Side-chain replacements in a nanobody against a ParB/Sulfiredoxin domain-containing protein

The target was a ParB/Sulfiredoxin domain-containing protein from Cyanobacteriota.

Target sequence, possibly a single domain: MARPRRSSADMVDSATKAGTAIQKQDRAVEAQAQEEKAKPSSWPLEKILDRSSNTRDIQVEHVEELMESIAVLGLLEPLVTDNRGRLLAGAHRRAAIHLLKDIDTKAYRRHFPNELVPVRIMPFDAEQDPDLALQVEVSENEKRRDYTPSEVKSLAAQLKEAGYVDVKGRPPKSKKALRPALEIIIGKSIRTVRRYLNTETGKSVTDVRLSETELEITALRRLRSELVRWQRSSLEPGVQELTPMDKDVAKLIRRINRKLDSVEG

Starting nanobody, numbered sequentially: QVQLQESGGGLVQAGGSLRLSCAASGSTLSGNLVGWYRQAPGKLRELVAAILSSGIIIYADSVKGRFTISRDNAKNTVYLQMNSLKAEDTAVYYCNAAIKRDDDPDDYWGQGTQVTVSS

The predicted pose of the binder on its target:
């Protein structure tokens, strides 16, 4: 049955407002449809293109934290691109992968063999529909993957093996705090992270999961991270000449890298 | 050998501007991670801005919107344009590059250039 039309001036104003609201809702519905049609794939890192060149949206501290977590866990949430590889979501994650490639090439190759990065490809061209691209970007930033408490505990265990510590407040100088890192990785509040970690699962801790080799690899990676951090955070002014300590630290980092390369062979 | 030479530091009034330069020799900066660090007295050295090998640019929150990093490949030089300077920006600024070469170290550092912002 056809809906009757109205012809008053009030109807024109109401139709304009309804039209604007319908257009906004239609774009949201179309963005949701694109999400449902998105396909998992792998793309070469160099082919994942930046749509936004505004560096004001990328924060060094977050990129550094993500890079360190990716070095341990890999990329847990795929990047989101259009059908030409243009980035729709995951700007901090993309920057973190590039930073990892620049400063820890072995971890980069281990997690991204053949330089292929996990992506979800939206089947549209973001240049031809920038409003839809914006709606997808907003939707992706609000709709994080929901992790189960069991998955969060598994991530926590992997981070603990890499040297993260579960402390309230400030961690010891040489260590990174577990729950703030999980907050960034999961995209949930620290209260939510705490709730997930405290959810009873009834698991026994008698399971020995790490071999002696895996424990050594974990310890070496932790040591390397602290040495690199020391190099970048030195309190001493002046870099005209490397001190004997600076040279020793650089050599030790290279030796650790070679050792890690031999075990991954 | 790879050498990084900073210039452009000095004394400037709050709200003023400076442009730092870092000229490289012995290797190209293009395609490598380059960045600016700073160290205030009694504080740890911190990253201020970087250009990744990919061309991605990142900034510390404390300088975002005020500082701009750029690179001139023809001059093999990276710049840090510093606007709206504050007393908190007073530090020694260091250029850094992570350059991969056979038998060379991963990181290279300049000598540093002093930036002093007076009230």
């Amino acid at each position: 049955m056809a809906r009757p039309r109205r012809s008053s001036a009030d109807m024109v104003d109401s139709a304009t407002k309804a039209g604007t609201a319908i257009q906004k809702q239609d774009r949201a519905v179309e963005a949701q449809a694109q999400e449902e049609k998105a396909k998992p794939s792998s793309w070469p890192l160099e082919k994942i293109l930046d749509r936004s060149s505004n560096t004001r949206d990328i924060q060094v501290e977050h990129v550094e934290e993500l890079m360190e977590s990716i070095a341990v866990l890999g990329l847990l949430e795929p990047l989101v691109t259009d059908n030409r590889g243009r980035l729709l979501a995951g700007a901090h994650r993309r920057a973190a992968i590039h930073l990892l490639k620049d400063i820890d090439t072995k971890a980069y190759r281990r997690h991204f063999p053949n330089e292929l990065v996990p992506v979800r490809i939206m089947p549209f061209d973001a240049e031809q529909d920038p409003d839809l691209a914006l709606q997808v970007e907003v939707s992706e930033n609000e709709k994080r993957r929901d992790y189960t408490p069991s998955e969060v505990k598994s991530l926590a265990a992997q981070l603990k093996e890499a040297g993260y510590v579960d402390v309230k407040g400030r961690p010891p100088k040489s260590k990174k705090a577990l729950r703030p890192a999980l907050e960034i990785i999961i995209g949930k509040s620290i209260r939510t992270v705490r709730r997930y970690l405290n959810t009873e699962t009834g698991k026994s801790v008698t399971d020995v999961r790490l071999s002696e080799t895996e424990l050594e690899i974990t310890a070496l990676r932790r040591l390397r991270s602290e040495l690199v951090r020391w190099q970048r955070s030195s309190l001493e002014p002046g870099v005209q000449e490397l001190t004997p300590m600076d040279k020793d630290v650089a050599k030790l980092i290279r030796r650790i890298n070679r050792k890690l390369d031999s075990v991954e062979g | 050998q790879v050498q990084l030479q900073e210039s452009g530091g000095g004394l400037v009034q709050a709200g003023g501007s400076l442009r730092l330069s870092c000229a490289a020799s012995g290797s190209t900066l293009s395609g490598n991670l380059v960045g600016w660090y700073r160290q205030a007295p009694g504080k740890l050295r911190e990253l201020v801005a970087a250009i990744l090998s990919s061309g991605i640019i990142i900034y510390a929150d404390s300088v975002k919107g005020r500082f701009t990093i750029s690179r001139d490949n023809a001059k093999n030089t990276v710049y840090l344009q510093m606007n709206s300077l504050k007393a908190e920006d007073t530090a020694v600024y260091y250029c850094n590059a992570a350059i991969k070469r056979d038998d060379d170290p991963d990181d290279y550092w300049g000598q540093g250039t002093q930036v002093t912002v007076s009230s």

All structures and binding outcomes here were computed, and none came from an assay.

1. The first mutant changed the nanobody's CDR3 aspartate 104 to asparagine and proline 105 to valine. Asp104 had grazed target Arg254, and Pro105 had made no lasting contact. Predicted binding improved over the start, making this mutant the incumbent, the design on which further replacements were built. Val105 packed against target Asp102 and Ile103, Asn104 brushed target Lys106, and binder Lys64 gained a hydrogen bond to the backbone of target Ile58. The valine's nonpolar contact plausibly helped, though neither replacement was tested alone.

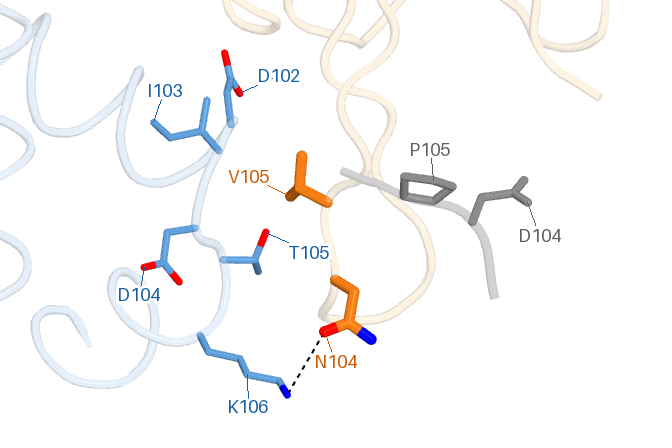
Aspartate 104 to asparagine and proline 105 to valine near target Asp102, Ile103 and Lys106, with old side chains gray, new ones orange and target residues blue. In every panel, a dashed line is a polar contact in that particular model; the text counts only contacts that most of the models share.

2. Leucine 33 to tryptophan in CDR1 was paired with serine 54 to leucine in CDR2. Leu33 had rested on target Leu99 and Asp102, and Ser54 on target His98. Once these replacements were made, the modelled interaction was severely undermined, and the incumbent stayed. No reliable pose emerged. Both side chains had grown, so either may have crowded the target helix.

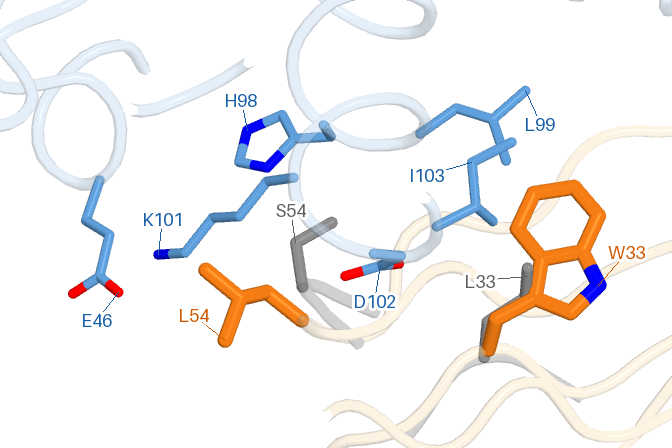
Leucine 33 to tryptophan and serine 54 to leucine, overlaid on the earlier pose beside target His98, Leu99 and Asp102.

3. In CDR2, serine 53 to histidine came with isoleucine 58 to valine. Ser53 had hydrogen-bonded to target Asp102 through both backbone and side chain, while binder Ile58 had lain against target Ile58 and Val60. The pair left the predicted interaction far weaker and was dropped. The nanobody could not be placed with confidence. A serine hydroxyl is a good partner for a carboxylate, so its loss was a likely cause, although the shorter valine may have contributed.

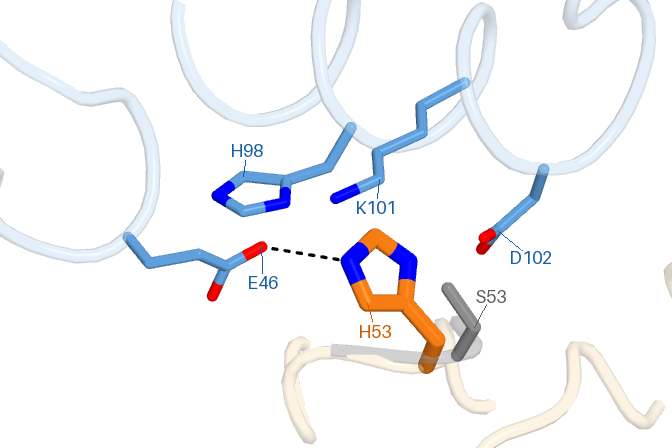
Serine 53 to histidine beside target His98, Lys101 and Asp102.

4. This mutant changed leucine 52 to glutamine in CDR2 and valine 105 to threonine in CDR3. Leu52 had touched target His98 and Leu99, and Val105 target Asp102 and Ile103. Predicted binding was about level with the incumbent, which was kept. Gln52 retained the packing and hydrogen-bonded to the backbone of target Ala95, but Thr105 held only Ile103, and binder Leu33 lost target Leu99. The new bond may have offset the lost packing.

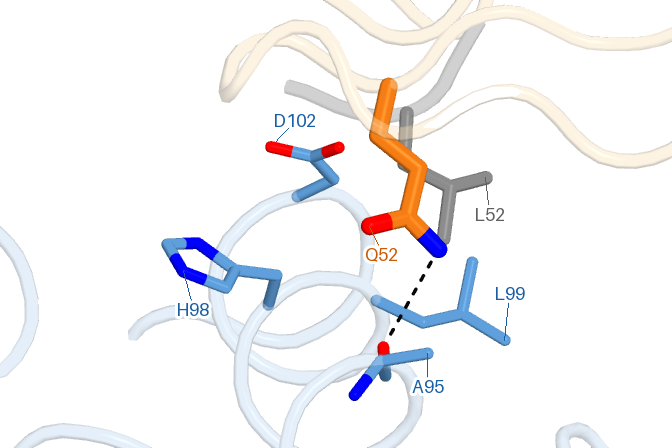
Leucine 52 to glutamine among target Ala95, His98 and Leu99.

5. Tyrosine 59 to alanine in CDR2 accompanied lysine 100 to tyrosine in CDR3. Tyr59 had only skimmed target Ile58 and Val60, and Lys100 target Thr105. With both in place, the computed interaction was weakened, and neither was retained. Ala59 formed a backbone hydrogen bond with target Val60, and Tyr100 grazed target Thr105 and Arg109. The cost may have arisen elsewhere, since binder Lys64 lost its bond to target Ile58 and binder Asp103 came off target Lys106.

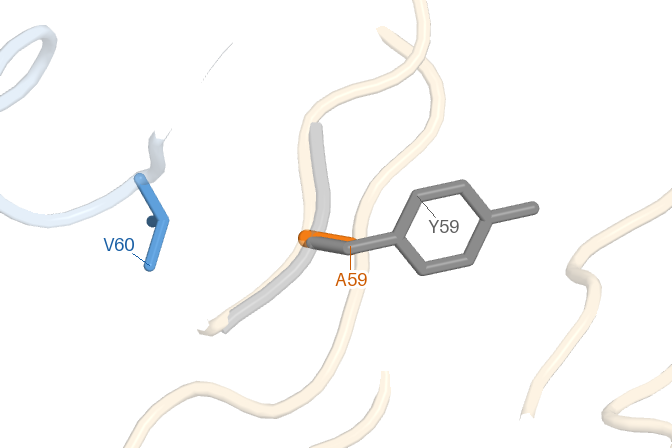
Tyrosine 59 to alanine next to target Val60.

6. Lysine 100 to arginine and aspartate 106 to glutamate both preserved charge in CDR3. Lys100 had made glancing contact with target Thr105, and Asp106 had no regular partner. These replacements reinforced the predicted interaction, and the mutant became the incumbent. Arg100 settled against Thr105, despite lying near the similarly positive target Arg109, while Glu106 stayed unengaged. Arginine's longer reach and flat guanidinium group may have offered better packing, but its effect was not isolated.

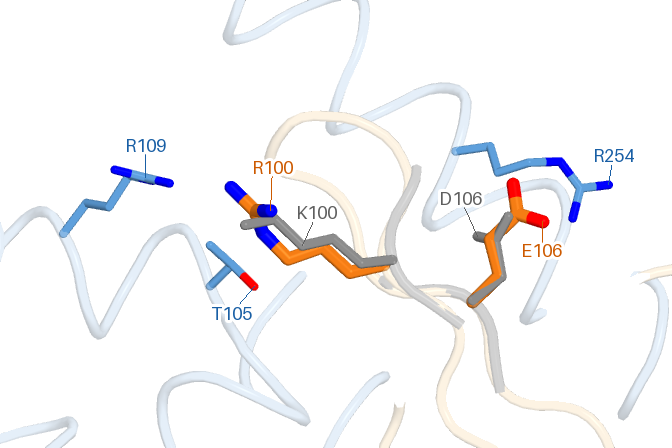
Lysine 100 to arginine and aspartate 106 to glutamate, with target Thr105, Arg109 and Arg254.

7. Next came leucine 33 to alanine and, in CDR2, isoleucine 56 to phenylalanine. Leu33 had contacted target Asp102, and Ile56 target Ala95 and His98. Predicted binding fell far below that of the incumbent, which stood. Ala33 still touched Asp102 and Phe56 added target Arg94, while binder Val105 lost target Asp102. These modest contact changes did not explain so large a drop.

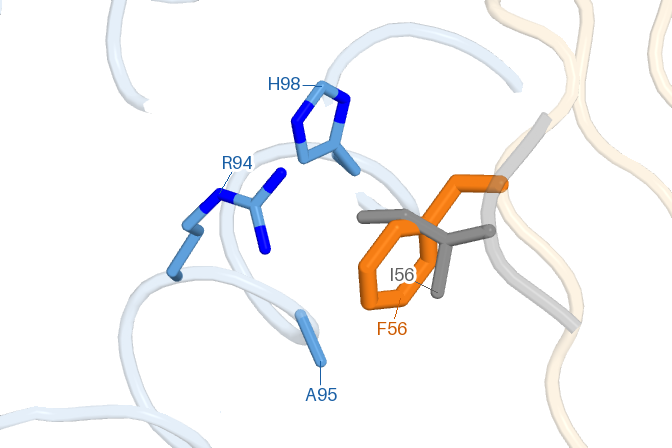
Isoleucine 56 to phenylalanine beside target Arg94, Ala95 and His98.

8. Tyrosine 59 to histidine was combined with alanine 98 to leucine in CDR3. In the incumbent, Tyr59 had shared a backbone hydrogen bond with target Val60, and Ala98 had brushed target Asp102 and Arg232. After both replacements, the modelled interaction was roughly preserved, and the incumbent remained. His59 made backbone bonds to target Ile58 and Val60, Leu98 reached target Ile103, and the framework picked up target Ser233 and Ser234. However, binder Arg100 and Val105 lost their packing, suggesting that contacts had merely been traded.

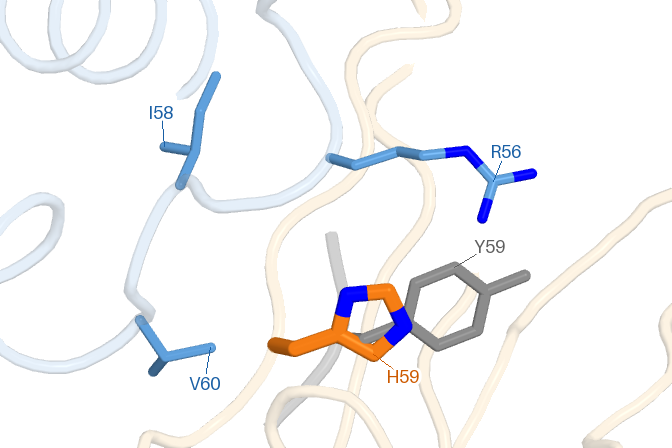
Tyrosine 59 to histidine near target Arg56, Ile58 and Val60.

9. This mutant carried serine 53 to glutamine and glutamate 106 to leucine. Ser53 had held target Asp102 by hydrogen bonds, whereas Glu106 had no persistent contact. Owing to these replacements, the expected interaction was greatly undermined, and both were discarded. There was no trustworthy pose to inspect, but the serine was the likelier cause, since only it had engaged the target.

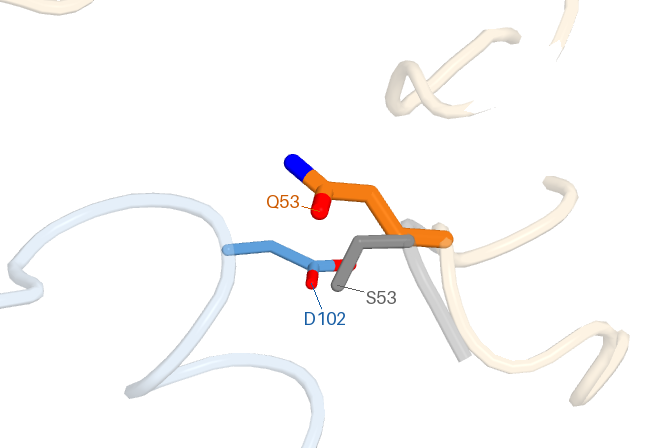
Serine 53 to glutamine beside target Asp102.

10. Serine 53 to asparagine was tried with aspartate 107 to threonine in CDR3. Ser53 had bonded to target Asp102, and Asp107 had formed a salt bridge with target Arg232. The prediction was for much weaker binding, so the incumbent held. Asn53 kept only the backbone bond, Thr107 found no stable partner, and binder Tyr37 also lost its hydrogen bond to Arg232. The amide apparently could not stand in for the hydroxyl, though that loss could not be separated from those at Arg232.

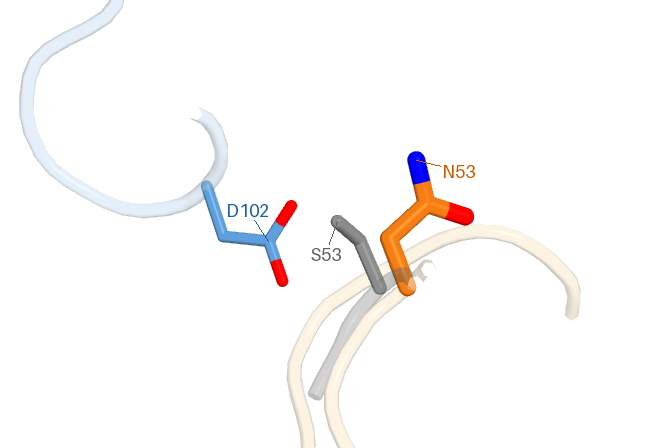
Serine 53 to asparagine beside target Asp102.

11. Leucine 33 to phenylalanine and serine 53 to arginine altered two partners of target Asp102, the first packing and the second hydrogen-bonding. Once they were made, the predicted interaction was weakened, and the mutant was set aside. Phe33 touched target Leu99 as well as Asp102. Arg53 kept the backbone bond and lay against Asp102 without forming a salt bridge, and binder Arg100 lost target Thr105. Opposite charge seemingly did not make up for serine's side-chain bond.

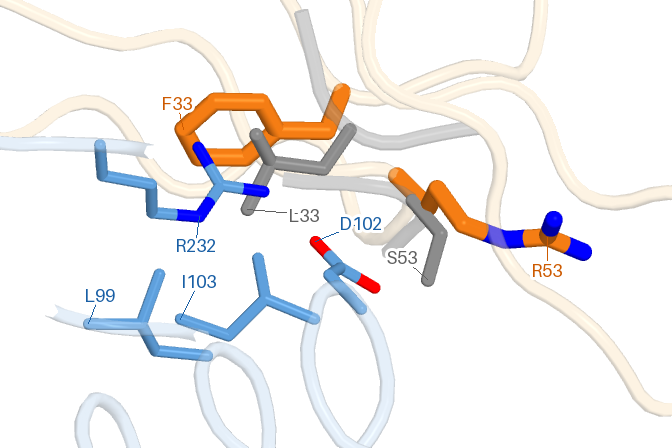
Leucine 33 to phenylalanine and serine 53 to arginine near target Leu99, Asp102 and Ile103.

12. Isoleucine 58 to leucine was paired with glutamate 106 to threonine. Binder Ile58 had rested on target Val60, and Glu106 had been unengaged. The replacements strengthened the computed interaction, giving a new incumbent. Leu58 still met Val60 and Thr106 had no lasting contact, but the pose shifted. Binder Asn104 gained a hydrogen bond to target Lys106, binder Ile56 left target Ala95, and binder Tyr37 and Asp107 released target Arg232. Leucine's different branching or the removal of a charge may have allowed a better seating, although the contacts alone did not account for the gain.

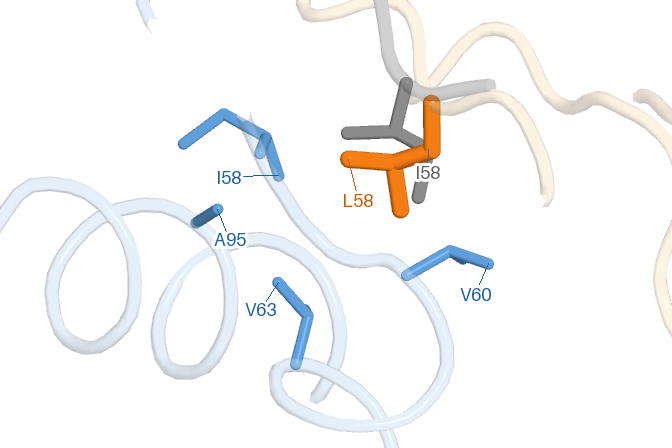
Isoleucine 58 to leucine among target Ile58, Val60, Val63 and Ala95.

13. In CDR2, leucine 52 to aspartate came with isoleucine 56 to tyrosine. Both old residues had packed against target His98, and Leu52 also against target Leu99. Predicted binding was far weaker than for the incumbent, which was retained. No dependable pose was found. Burying a carboxylate against Leu99, near the acidic target Asp102, was probably costly, and the tyrosine ring may also have fitted poorly.

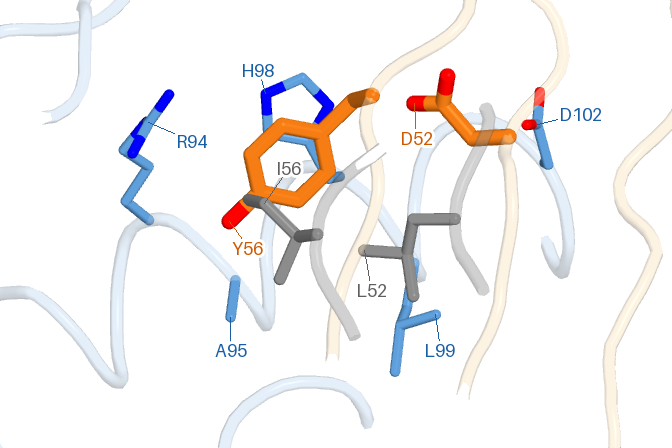
Leucine 52 to aspartate and isoleucine 56 to tyrosine near target Ala95, His98, Leu99 and Asp102.

14. This mutant changed isoleucine 56 to glutamine and threonine 106 to tryptophan. Ile56 had leaned on target His98, while Thr106 had no steady partner. With these replacements made, the modelled interaction was undermined, and neither was carried forward. The pose moved, Gln56 only skimmed target Ile58, Arg94 and Ala95, and Trp106 stayed unengaged. Binder Leu52 also lost target Leu99, so looser packing along the helix was a plausible cause.

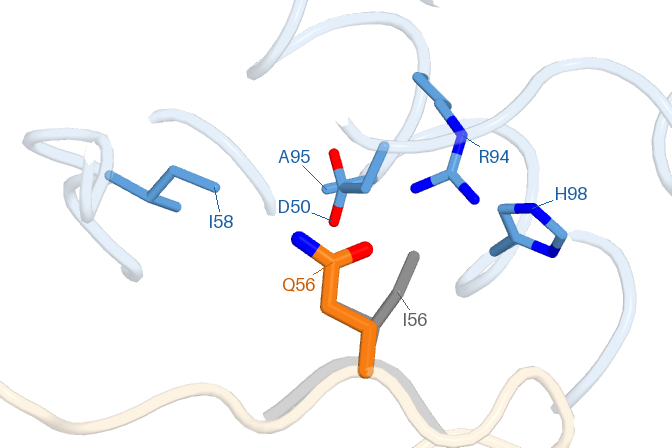
Isoleucine 56 to glutamine with target Ile58, Arg94, Ala95 and His98.

15. Serine 53 to lysine accompanied aspartate 107 to isoleucine. Ser53 had kept its bonds to target Asp102, but Asp107 no longer had a regular contact. The pair sharply weakened the predicted interaction, leaving the incumbent in place. No pose was reliable enough to read, though losing the serine hydroxyl was again the likeliest explanation.

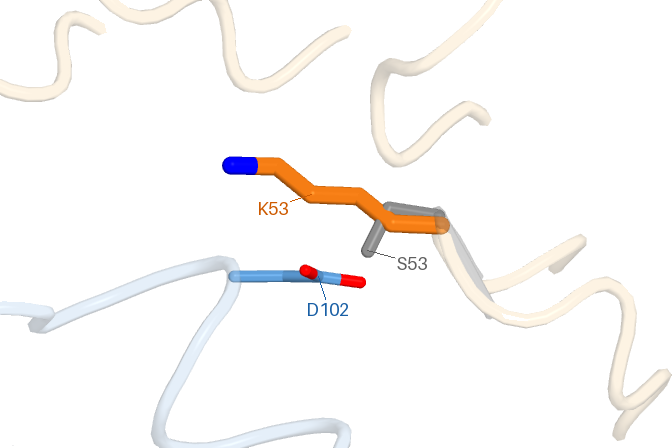
Serine 53 to lysine, overlaid on the earlier pose beside target Asp102.

The best design was mutant 12, which had a confidently modelled interface and was predicted to bind far better than the start. It carried isoleucine 58 to leucine, lysine 100 to arginine, aspartate 104 to asparagine, proline 105 to valine and aspartate 106 to threonine.

Final sequence: QVQLQESGGGLVQAGGSLRLSCAASGSTLSGNLVGWYRQAPGKLRELVAAILSSGIILYADSVKGRFTISRDNAKNTVYLQMNSLKAEDTAVYYCNAAIRRDDNVTDYWGQGTQVTVSS

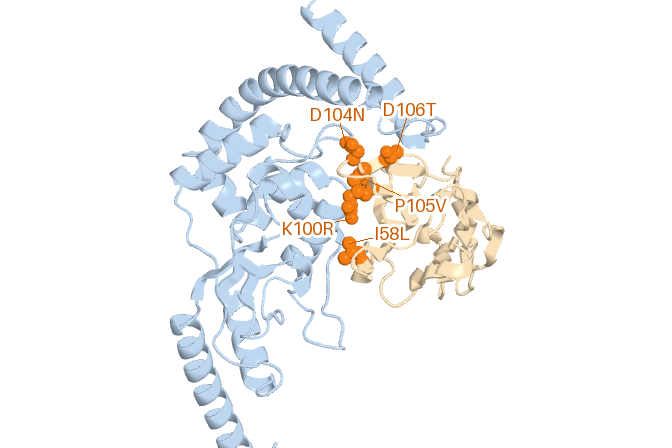
The final complex, with the target pale blue, the binder pale orange and side chains that differ from the start as orange spheres.

The predictions favored a binder centered on the target helix bearing His98, Leu99 and Asp102. Binder Ser53 hydrogen-bonded to that aspartate, flanked by medium-sized aliphatic side chains at 33, 52 and 56 and a small serine at 54. Binder Leu58 covered target Val60, and binder Lys64 bonded to the nearby target backbone. In CDR3, the favored combination put arginine at 100 against target Thr105, aspartate at 103 in a salt bridge with target Arg109, asparagine at 104 bonded to target Lys106, and valine at 105 against target Asp102 and Ile103. Binder position 106 needed no direct contact, and the bonds to target Arg232 appeared dispensable.

The predictions disfavored every mutant that replaced binder Ser53, Leu33 or Ile56, including those that also put a charge at 52 or leucine at 54. Because replacements always came in pairs, these preferences remained inferences, with keeping Ser53 the best supported.